Substitutions in an antibody Fv against a DUF3562 domain-containing protein

A site that mixes exposed charges with small and greasy side chains asks two things of a binder. It has to cover the nonpolar surface closely, and it has to leave each charged group with either a partner or access to water. The largely helical site on this target, a DUF3562 domain-containing protein from Streptomycetaceae, posed that problem for an antibody Fv.

Target sequence: MTWVWPEDEEAMRLVATRLKSAHPGADPATVEALVAGAYDELRDAKVRTFIPILTERRVRALLAMPPPDNRPTPES

Starting Fv: VH: EVQLVESGGGLIQPGGSLRLSCAASGLTLSDSDMHWVRQAPGKGLEWVSVLERDGDTDYADSVKGRFTISRNNSKNTLYLQMNSLRAEDTAIYYCARLRWLEDSSWGQGTLVTVSS VL: DIQMTQSPSSVSASVGDRVTITCRASQGISASLAWYQQKPGKAPQLLIYAAKILASGVPPRFSGSGSGTDFTLTITSLQPEDFASYYCQQQQNNRRTTFGGGTKVEIK

Structure prediction before any mutation:
């Protein structure tokens, strides 16, 4: 994944390791792709010390989401 | 709600020039990597260009040197300047914010026809 | 550039059928792959990202699998609204993202 700046590489590797440990049923490659994507959303943040925490929170939320609801749209 | 609206397509002769516009609402262009993707009639999707949020650009080999991507941040509008147009450039041109974790946002497209 | 080879190019199917579409990358892309659905006259819509995660509002009859170079999109019970074209997209190289050639799913 080419979206992680060098200074953030170690932190993102640790985030991915924690998420894989916490979600053993999730495909490790999928967890890594989610971490890279969440980091991409955050990498320009002004306060960079929160990027690892926010990345991990974002991916945890995506891994915990229930299946999408496919109910018909109600009439308005 | 994100909306992307392309305009500026039309019929042009080979060798001509055309500028496409993509007006954005619901997002700030300078905070996003923005792409142009085209689709020739009856064909598949072809990536054309990116303007990254930091200002860096890249182009498909088939258009490099002829097409230029840019934006005007105060108008929140993305542009594709197309020079030296060829018949093979005939396509619907989409602007898109391609996101990796949520719905990508695409415009409805604008048709460019390059024909004598 | 990473080439994406998608097959089949088209499939004729009936409502209720199971449809499988495959996509192969010319090099390893881990799970950095998306699937799009496109209906005639409309822009593409994201269906699946990270190879396996359904986008918001996508019904569970759609599923994605694979990592590395070989990926599969499966529709387990085809519905009338699923007749469309489907494209894979590699997201490993974000600057130079590329698409598969597409699969048109048609009513038999």
């Amino acid at each position: 994944m080419t979206w992680v700046w060098p200074e953030d590489e170690e932190a993102m590797r640790l985030v991915a390791t924690r998420l894989k440990s916490a979600h053993p049923g999730a495909d490790p490659a999928t967890v890594e792709a989610l971490v890279a994507g969440a980091y991409d959303e955050l990498r320009d943040a002004k306060v960079r010390t929160f990027i690892p925490i926010l990345t991990e929170r974002r991916v945890r939320a995506l891994l915990a989401m229930p299946p999408p609801d496919n109910r018909p749209t109600p009439e308005s | 709600e994100v909306q992307l609206v392309e305009s500026g397509g039309g019929l042009i002769q080979p060798g001509g020039s055309l500028r496409l516009s993509c007006a954005a609402s619901g997002l700030t262009l300078s905070d996003s990597d923005m792409h142009w993707v085209r689709q020739a009639p009856g064909k598949g999707l072809e990536w054309v260009s990116v303007l990254e949020r930091d200002g860096d650009t890249d182009y498909a080999d088939s258009v490099k040197g002829r097409f230029t991507i840019s934006r005007n941040n105060s108008k929140n509008t993305l542009y594709l300047q197309m020079n030296s147009l060829r018949a093979e450039d005939t396509a619907i041109y989409y602007c898109a914010r391609l996101r990796w974790l949520e719905d990508s946002s695409w415009g409805q497209g604008t048709l460019v026809t390059v024909s004598s | 550039d990473i080439q994406m080879t998608q097959s089949p190019s088209s499939v004729s199917a009936s409502v209720g059928d199971r449809v499988t579409i495959t996509c192969r990358a010319s090099q390893g892309i881990s799970a950095s792959l998306a699937w799009y659905q496109q209906k005639p006259g409309k822009a593409p819509q994201l269906l699946i990202y990270a190879a396996k995660i359904l986008a918001s509002g996508v019904p569970p009859r759609f599923s994605g699998s694979g990592s590395g170079t070989d990926f599969t999109l499966t529709i387990t019970s085809l519905q009338p609204e699923d007749f469309a074209s489907y494209y894979c997209q590699q997201q490993q190289n974000n600057r130079r993202t590329t698409f598969g050639g597409g699969t048109k799913v048609e009513i038999k």

All structures and binding outcomes described here were computed, and none was measured. Residues are numbered sequentially along each chain, not by an antibody convention.

In the starting model, heavy-chain Arg53 and Arg99 paired with an acidic patch formed by target Asp40, Glu41 and Asp44. Heavy-chain Leu101 and light-chain Tyr49, Ala50 and Ile53 gathered around target Leu34, while light-chain Lys52 reached target Asp27. This Fv was the first working design.

Round 1. Heavy-chain D33S replaced a CDR-H1 aspartate that lay close to the like charge of target Asp40. What the substitution did, basically, was reduce predicted binding, and it was dropped. Ser33 made no lasting contact. Heavy-chain Glu52 gained a salt bridge to target Arg43, but heavy-chain Arg53 lost its bridge to target Asp40, and light-chain Ala50 lost its backbone hydrogen bond to target Thr30. The aspartate may have helped organize the surrounding charges, so an apparent repulsion is best read together with its neighbors.

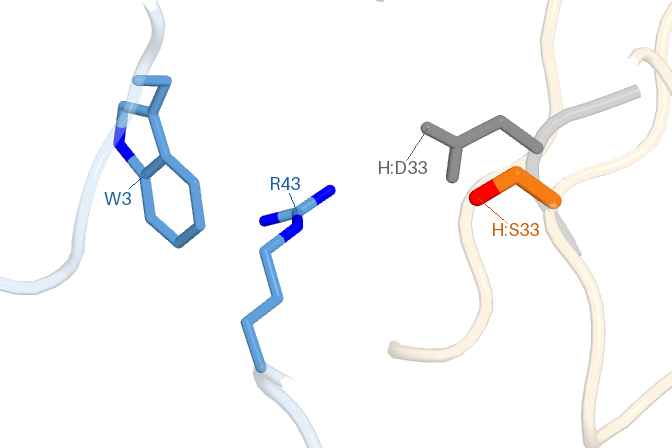
Heavy-chain D33S, with the old side chain in gray, the new one in orange, and target Trp3 and Arg43 in blue. The close-ups each come from a single predicted structure, whose polar contacts are dashed; the discussion ignores those that don't recur across predictions.

Round 2. Light-chain I53N and N94D were made together. Ile53, in CDR-L2, had rested against target Thr30 and Leu34, while Asn94, in CDR-L3, had only grazed target Met1, Thr2 and Trp3. If both were made, the prediction ran, the Fv would bind far worse, so neither was kept. The complex could not be modelled reliably, leaving no new contacts to interpret. Losing a nonpolar contact and adding an acid against an already acidic site were both plausible causes.

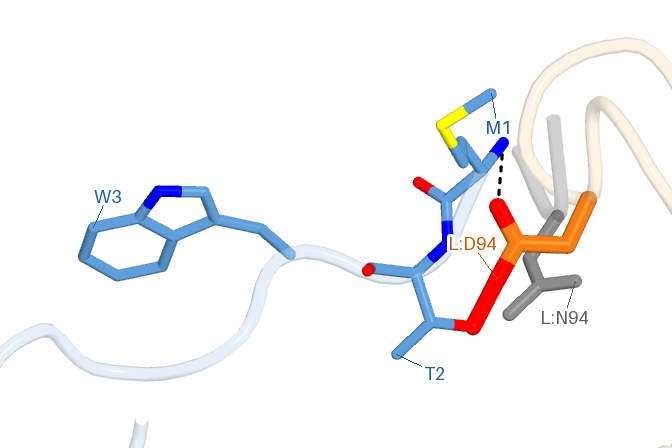
Light-chain N94D, shown with target Met1, Thr2 and Trp3.

Round 3. Heavy-chain L101K came with light-chain S32T. Leu101, in CDR-H3, had nestled among target Leu34, Gly37, Ala38 and Leu62, and Ser32, in CDR-L1, had brushed target Met1 and Ala33. Taken as a pair, the substitutions appeared to disfavor binding in the model and were set aside. Lys101 formed a salt bridge with target Glu41 but lay near the positive target Arg58, and Thr32 leaned on target Ala33. The new bridge probably did not repay the lost nonpolar contacts and added repulsion, although the threonine's share was unknown.

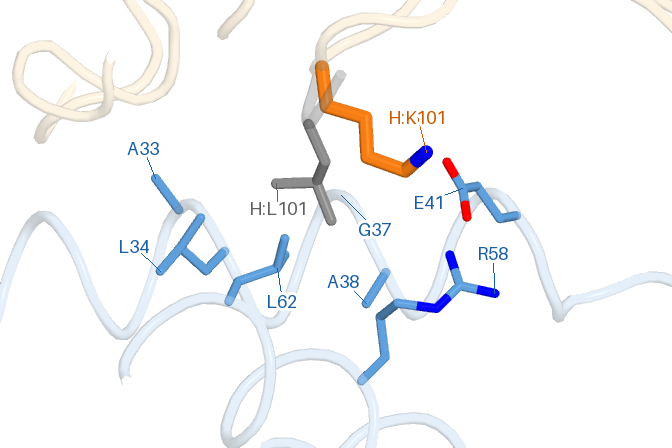
Heavy-chain L101K among target residues including Leu34, Glu41, Arg58 and Leu62.

Round 4. Heavy-chain R99Y changed a CDR-H3 arginine that lay against target Glu41 and formed a salt bridge with it. Once the tyrosine was in the sequence, predicted affinity was lower, and the arginine stayed. Tyr99 made only glancing contact with target Asp40. A neutral ring cannot balance a carboxylate's charge, so the missing ion pair was the likely cost.

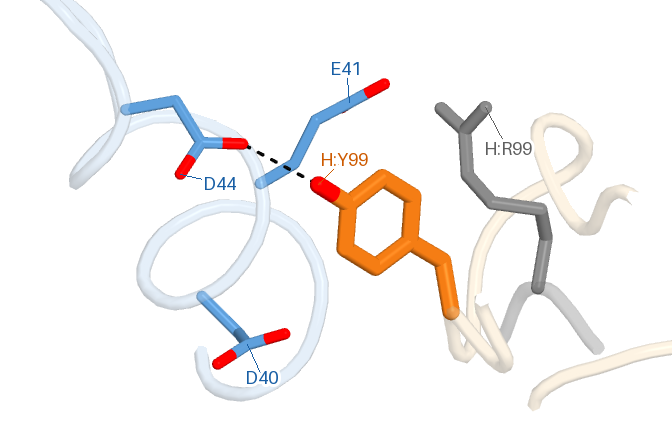
Heavy-chain R99Y beside target Asp40, Glu41 and Asp44.

Round 5. Heavy-chain W100L exchanged the CDR-H3 tryptophan that had rested on target Asp40. The Fv with this substitution was expected to bind more avidly than the working design, and it took over that role. Leu100 kept contact with target Asp40 and also reached target Gly37. Glycine leaves a shallow hollow on a helix, and leucine may have fitted it better than a broad, rigid indole did.

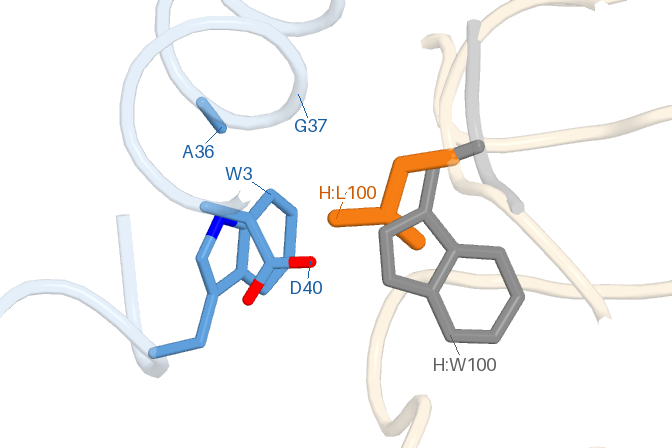
Heavy-chain W100L with target Trp3, Ala36, Gly37 and Asp40.

Round 6. Light-chain N94K altered a CDR-L3 asparagine that had no persistent target contact in the working design. In essence, it boosted predicted binding, and it was carried forward with heavy-chain Leu100. Lys94 lay against target Asp40 and formed a salt bridge with it. The long, positive side chain apparently gained enough there to outweigh both its nearness to target Arg43 and a lost contact between heavy-chain Leu101 and target Glu41.

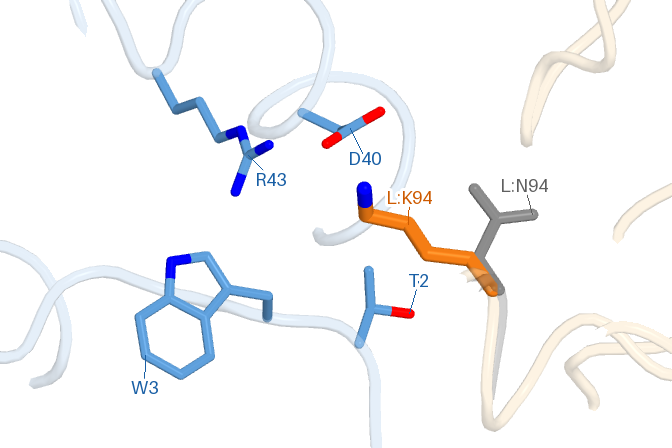
Light-chain N94K, with the earlier binder laid onto the new pose, beside target Thr2, Trp3, Asp40 and Arg43.

Round 7. Light-chain A31W replaced the CDR-L1 alanine that sat against target Ala29. If this substitution was made, binding was predicted to be far worse, so the alanine remained. No trustworthy arrangement of the complex emerged. Two alanines in contact imply a close approach between the chains, and there may have been no room for tryptophan.

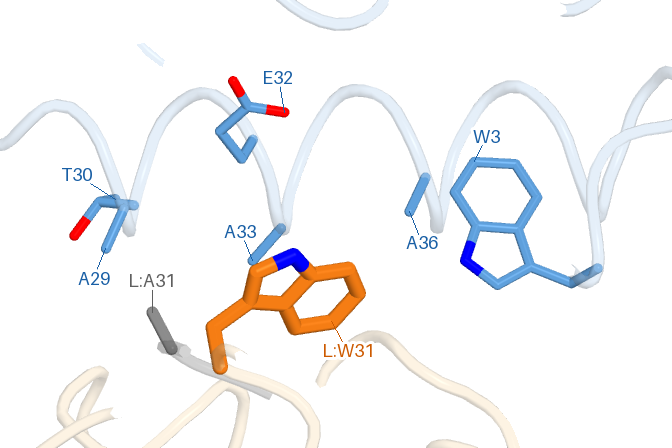
Light-chain A31W with target residues including Ala29, Thr30, Glu32 and Ala33.

Round 8. Light-chain K52F and S56A both fell in CDR-L2. Lys52 had lain along target Asp27 in a salt bridge, whereas Ser56 had scarcely reached target Met65. Taken together, they appeared to disfavor modelled binding strongly, and both were discarded. Phe52 only skimmed target Thr30, and Ala56 held no consistent contact. Loss of the lysine's charge pair seemed the likelier cause, though neither substitution was tested alone.

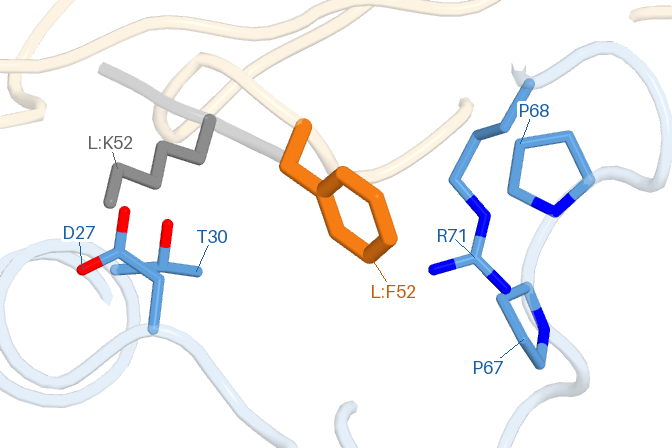
Light-chain K52F with target Asp27, Thr30, Pro67, Pro68 and Arg71.

Round 9. Light-chain S32K and I53M changed a CDR-L1 serine that lightly touched target Ala33 and the CDR-L2 isoleucine that covered target Thr30 and Leu34. Once both were in the sequence, computed affinity was higher, and they joined the working design. Lys32 settled against target Trp3, while Met53 kept the isoleucine's contacts and extended to target Leu62. Heavy-chain Leu100 also traded target Asp40 for Trp3 and Ala36. Methionine's flexible reach and the ability of lysine to lie along an aromatic ring could each have helped, but the credit belonged to the pair.

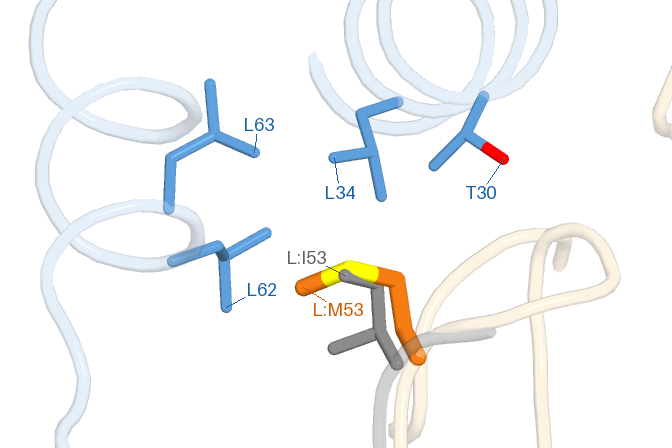
Light-chain I53M with target Thr30, Leu34, Leu62 and Leu63.

Round 10. Light-chain A31R returned to the CDR-L1 alanine facing target Ala29. The Fv carrying it was expected to bind far less avidly than the working design, which stayed as it was. Arg31 contacted target Ala29 and Thr30 and formed a salt bridge with target Asp27. However, light-chain Ala50 lost its backbone hydrogen bond to target Thr30 and its contact with target Leu34, and light-chain Lys52 no longer lay snugly against target Asp27. Together with the tryptophan result, this suggested that bulk here disturbed the neighboring fit, even when the new side chain found partners of its own.

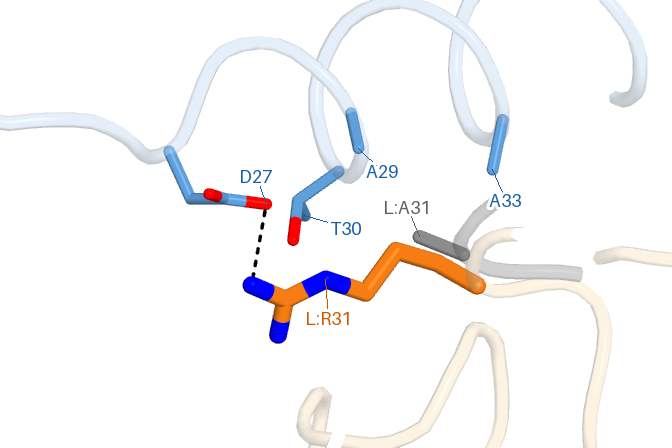
Light-chain A31R beside target Asp27, Ala29, Thr30 and Ala33.

Round 11. Heavy-chain L101Q replaced the CDR-H3 leucine, which by then touched target Leu34, Gly37, Ala38, Glu41 and Leu62. What it did was leave predicted binding about as it was, and leucine was retained. Gln101 stayed against target Glu41 and made hydrogen bonds to target Arg58 and the backbone of target Gly37. These bonds probably made up for the lost nonpolar contacts. Unlike the lysine tried earlier, a neutral amide could approach the target's arginine without repulsion.

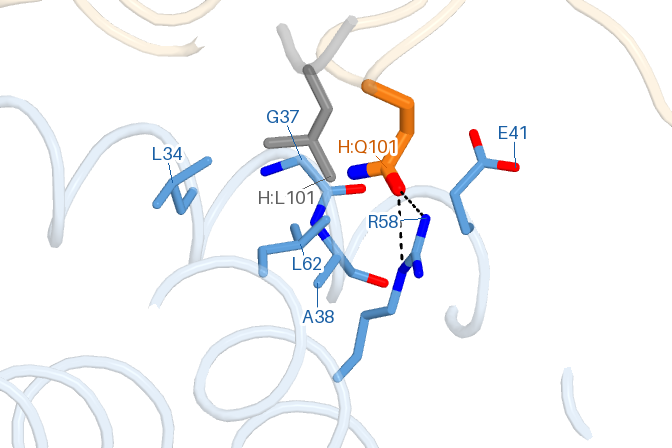
Heavy-chain L101Q among target Leu34, Gly37, Ala38, Glu41, Arg58 and Leu62.

Round 12. Heavy-chain L100W and light-chain K94N restored the starting residues at these CDR3 positions. Leu100 had covered target Trp3, Ala36 and Gly37, and Lys94 had touched target Trp3 while pairing with target Asp40. If both were reverted, the Fv was predicted to bind worse, so the leucine and lysine stayed. Trp100 went back to target Asp40, Asn94 merely grazed target Thr2 and Asp40, and light-chain Gln91 lost a backbone hydrogen bond to target Trp3. This agreed with rounds 5 and 6, and suggested that the contacts around target Trp3 and Asp40 mattered as a group.

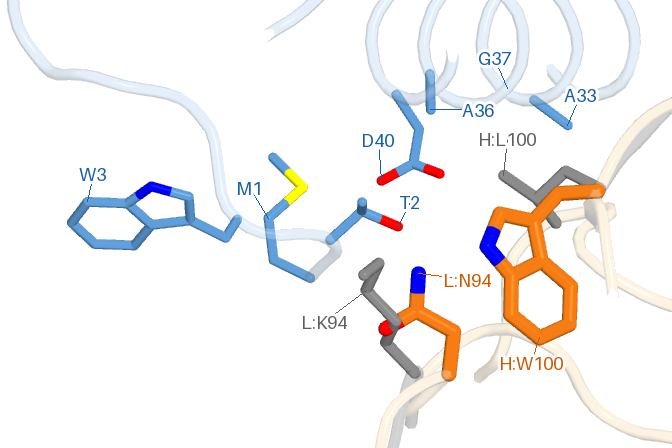
Light-chain K94N and heavy-chain L100W with target residues including Thr2, Trp3, Ala36, Gly37 and Asp40.

Round 13. Light-chain R95E reversed the charge of a CDR-L3 residue that leaned on target Met1. Taken on its own, it appeared roughly binding-neutral in the model and was not adopted. Glu95 made a hydrogen bond to the backbone of target Met1, while heavy-chain Asp103 lost a salt bridge to target Arg58. A chain terminus is often mobile and exposed to water, which might explain why either charge was tolerated.

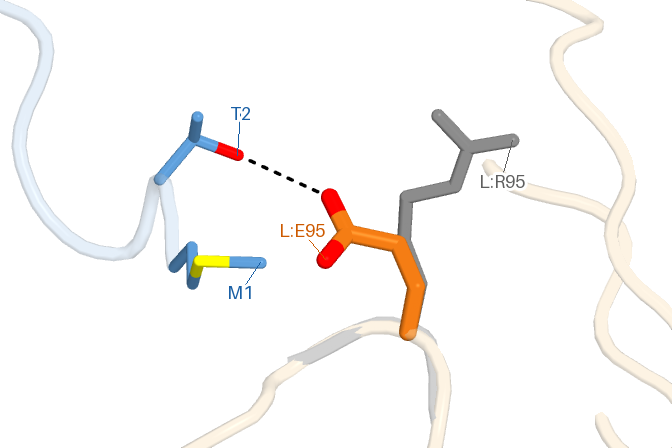
Light-chain R95E beside target Met1 and Thr2.

Round 14. Heavy-chain L100V and light-chain K94L changed the CDR-H3 leucine lying over target Trp3, Ala36 and Gly37 and the CDR-L3 lysine engaging target Trp3 and Asp40. Once these were in the sequence, predicted affinity was lower, and neither was kept. Val100 retained only target Gly37, and Leu94 made just a faint contact with target Met1. Light-chain Lys32 also left target Trp3, and heavy-chain Arg53 lost its bridge to target Asp44. Valine's shorter reach and the missing positive charge may both have contributed.

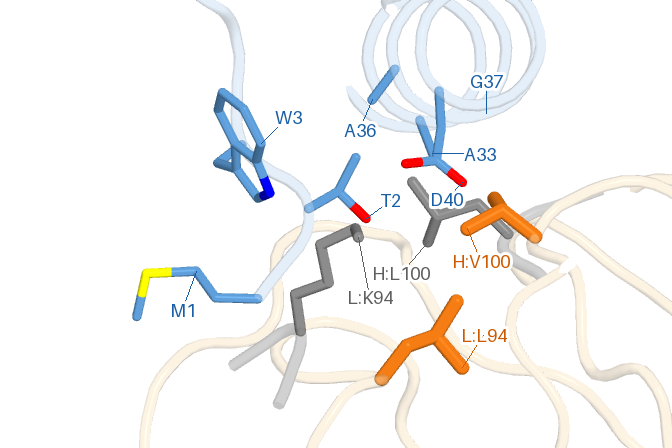
Heavy-chain L100V and light-chain K94L with target residues including Met1, Trp3, Ala36, Gly37 and Asp40.

Round 15. Light-chain S30G removed a CDR-L1 side chain that had only brushed target Ala29 and Glu32. The Fv with glycine was expected to bind about as avidly as the working design, and serine was left in place. Gly30 still skimmed target Ala29, and light-chain Ala31 gained a contact with target Thr30. The serine had probably contributed little from its place at the rim.

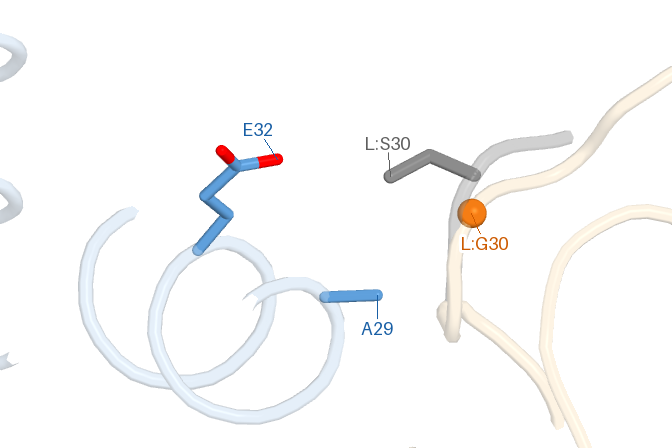
Light-chain S30G beside target Ala29 and Glu32.

The best design overall was the one reached in round 9, carrying heavy-chain W100L and light-chain S32K, I53M and N94K. It was predicted to bind far better than the starting Fv, and its interface was modelled with confidence.

Final Fv: VH: EVQLVESGGGLIQPGGSLRLSCAASGLTLSDSDMHWVRQAPGKGLEWVSVLERDGDTDYADSVKGRFTISRNNSKNTLYLQMNSLRAEDTAIYYCARLRLLEDSSWGQGTLVTVSS VL: DIQMTQSPSSVSASVGDRVTITCRASQGISAKLAWYQQKPGKAPQLLIYAAKMLASGVPPRFSGSGSGTDFTLTITSLQPEDFASYYCQQQQNKRRTTFGGGTKVEIK

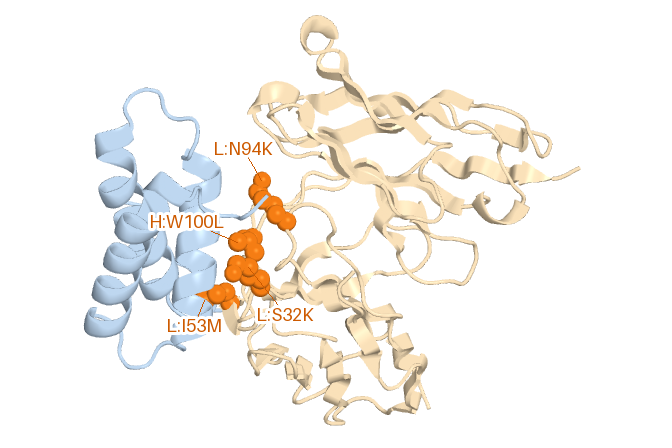
The whole final complex, with the target in pale blue, the binder in pale orange, and the side chains that differ from the start as orange spheres.

Against this target, the predictions favored positive side chains placed within reach of its acids. Light-chain Lys94 at target Asp40 and heavy-chain Arg99 at target Glu41 each had support from a single substitution. Light-chain Lys52 at target Asp27 was tested only in a pair, and the case for heavy-chain Arg53 at target Asp40 and Asp44 rested on the models alone.

For the nonpolar surface, they favored a medium-sized aliphatic residue, leucine, at heavy-chain position 100 over target Gly37. Light-chain Met53 and Lys32 were favored jointly, the first spanning target Leu34 and Leu62 and the second covering target Trp3. Heavy-chain position 101 accepted either leucine or a hydrogen-bonding glutamine, and light-chain positions 30 and 95 tolerated the changes tried.

The predictions argued against breaking the charge pairs at heavy-chain position 99 and light-chain positions 52 and 94, and against trading heavy-chain Asp33 for serine merely because it lay near another acid. Lysine at heavy-chain position 101, asparagine at light-chain position 53 and aspartate at light-chain position 94 were suspect, though each was seen only in a pair. The clearest thing to avoid was bulk at light-chain position 31, where the models favored a small alanine close against the target helix.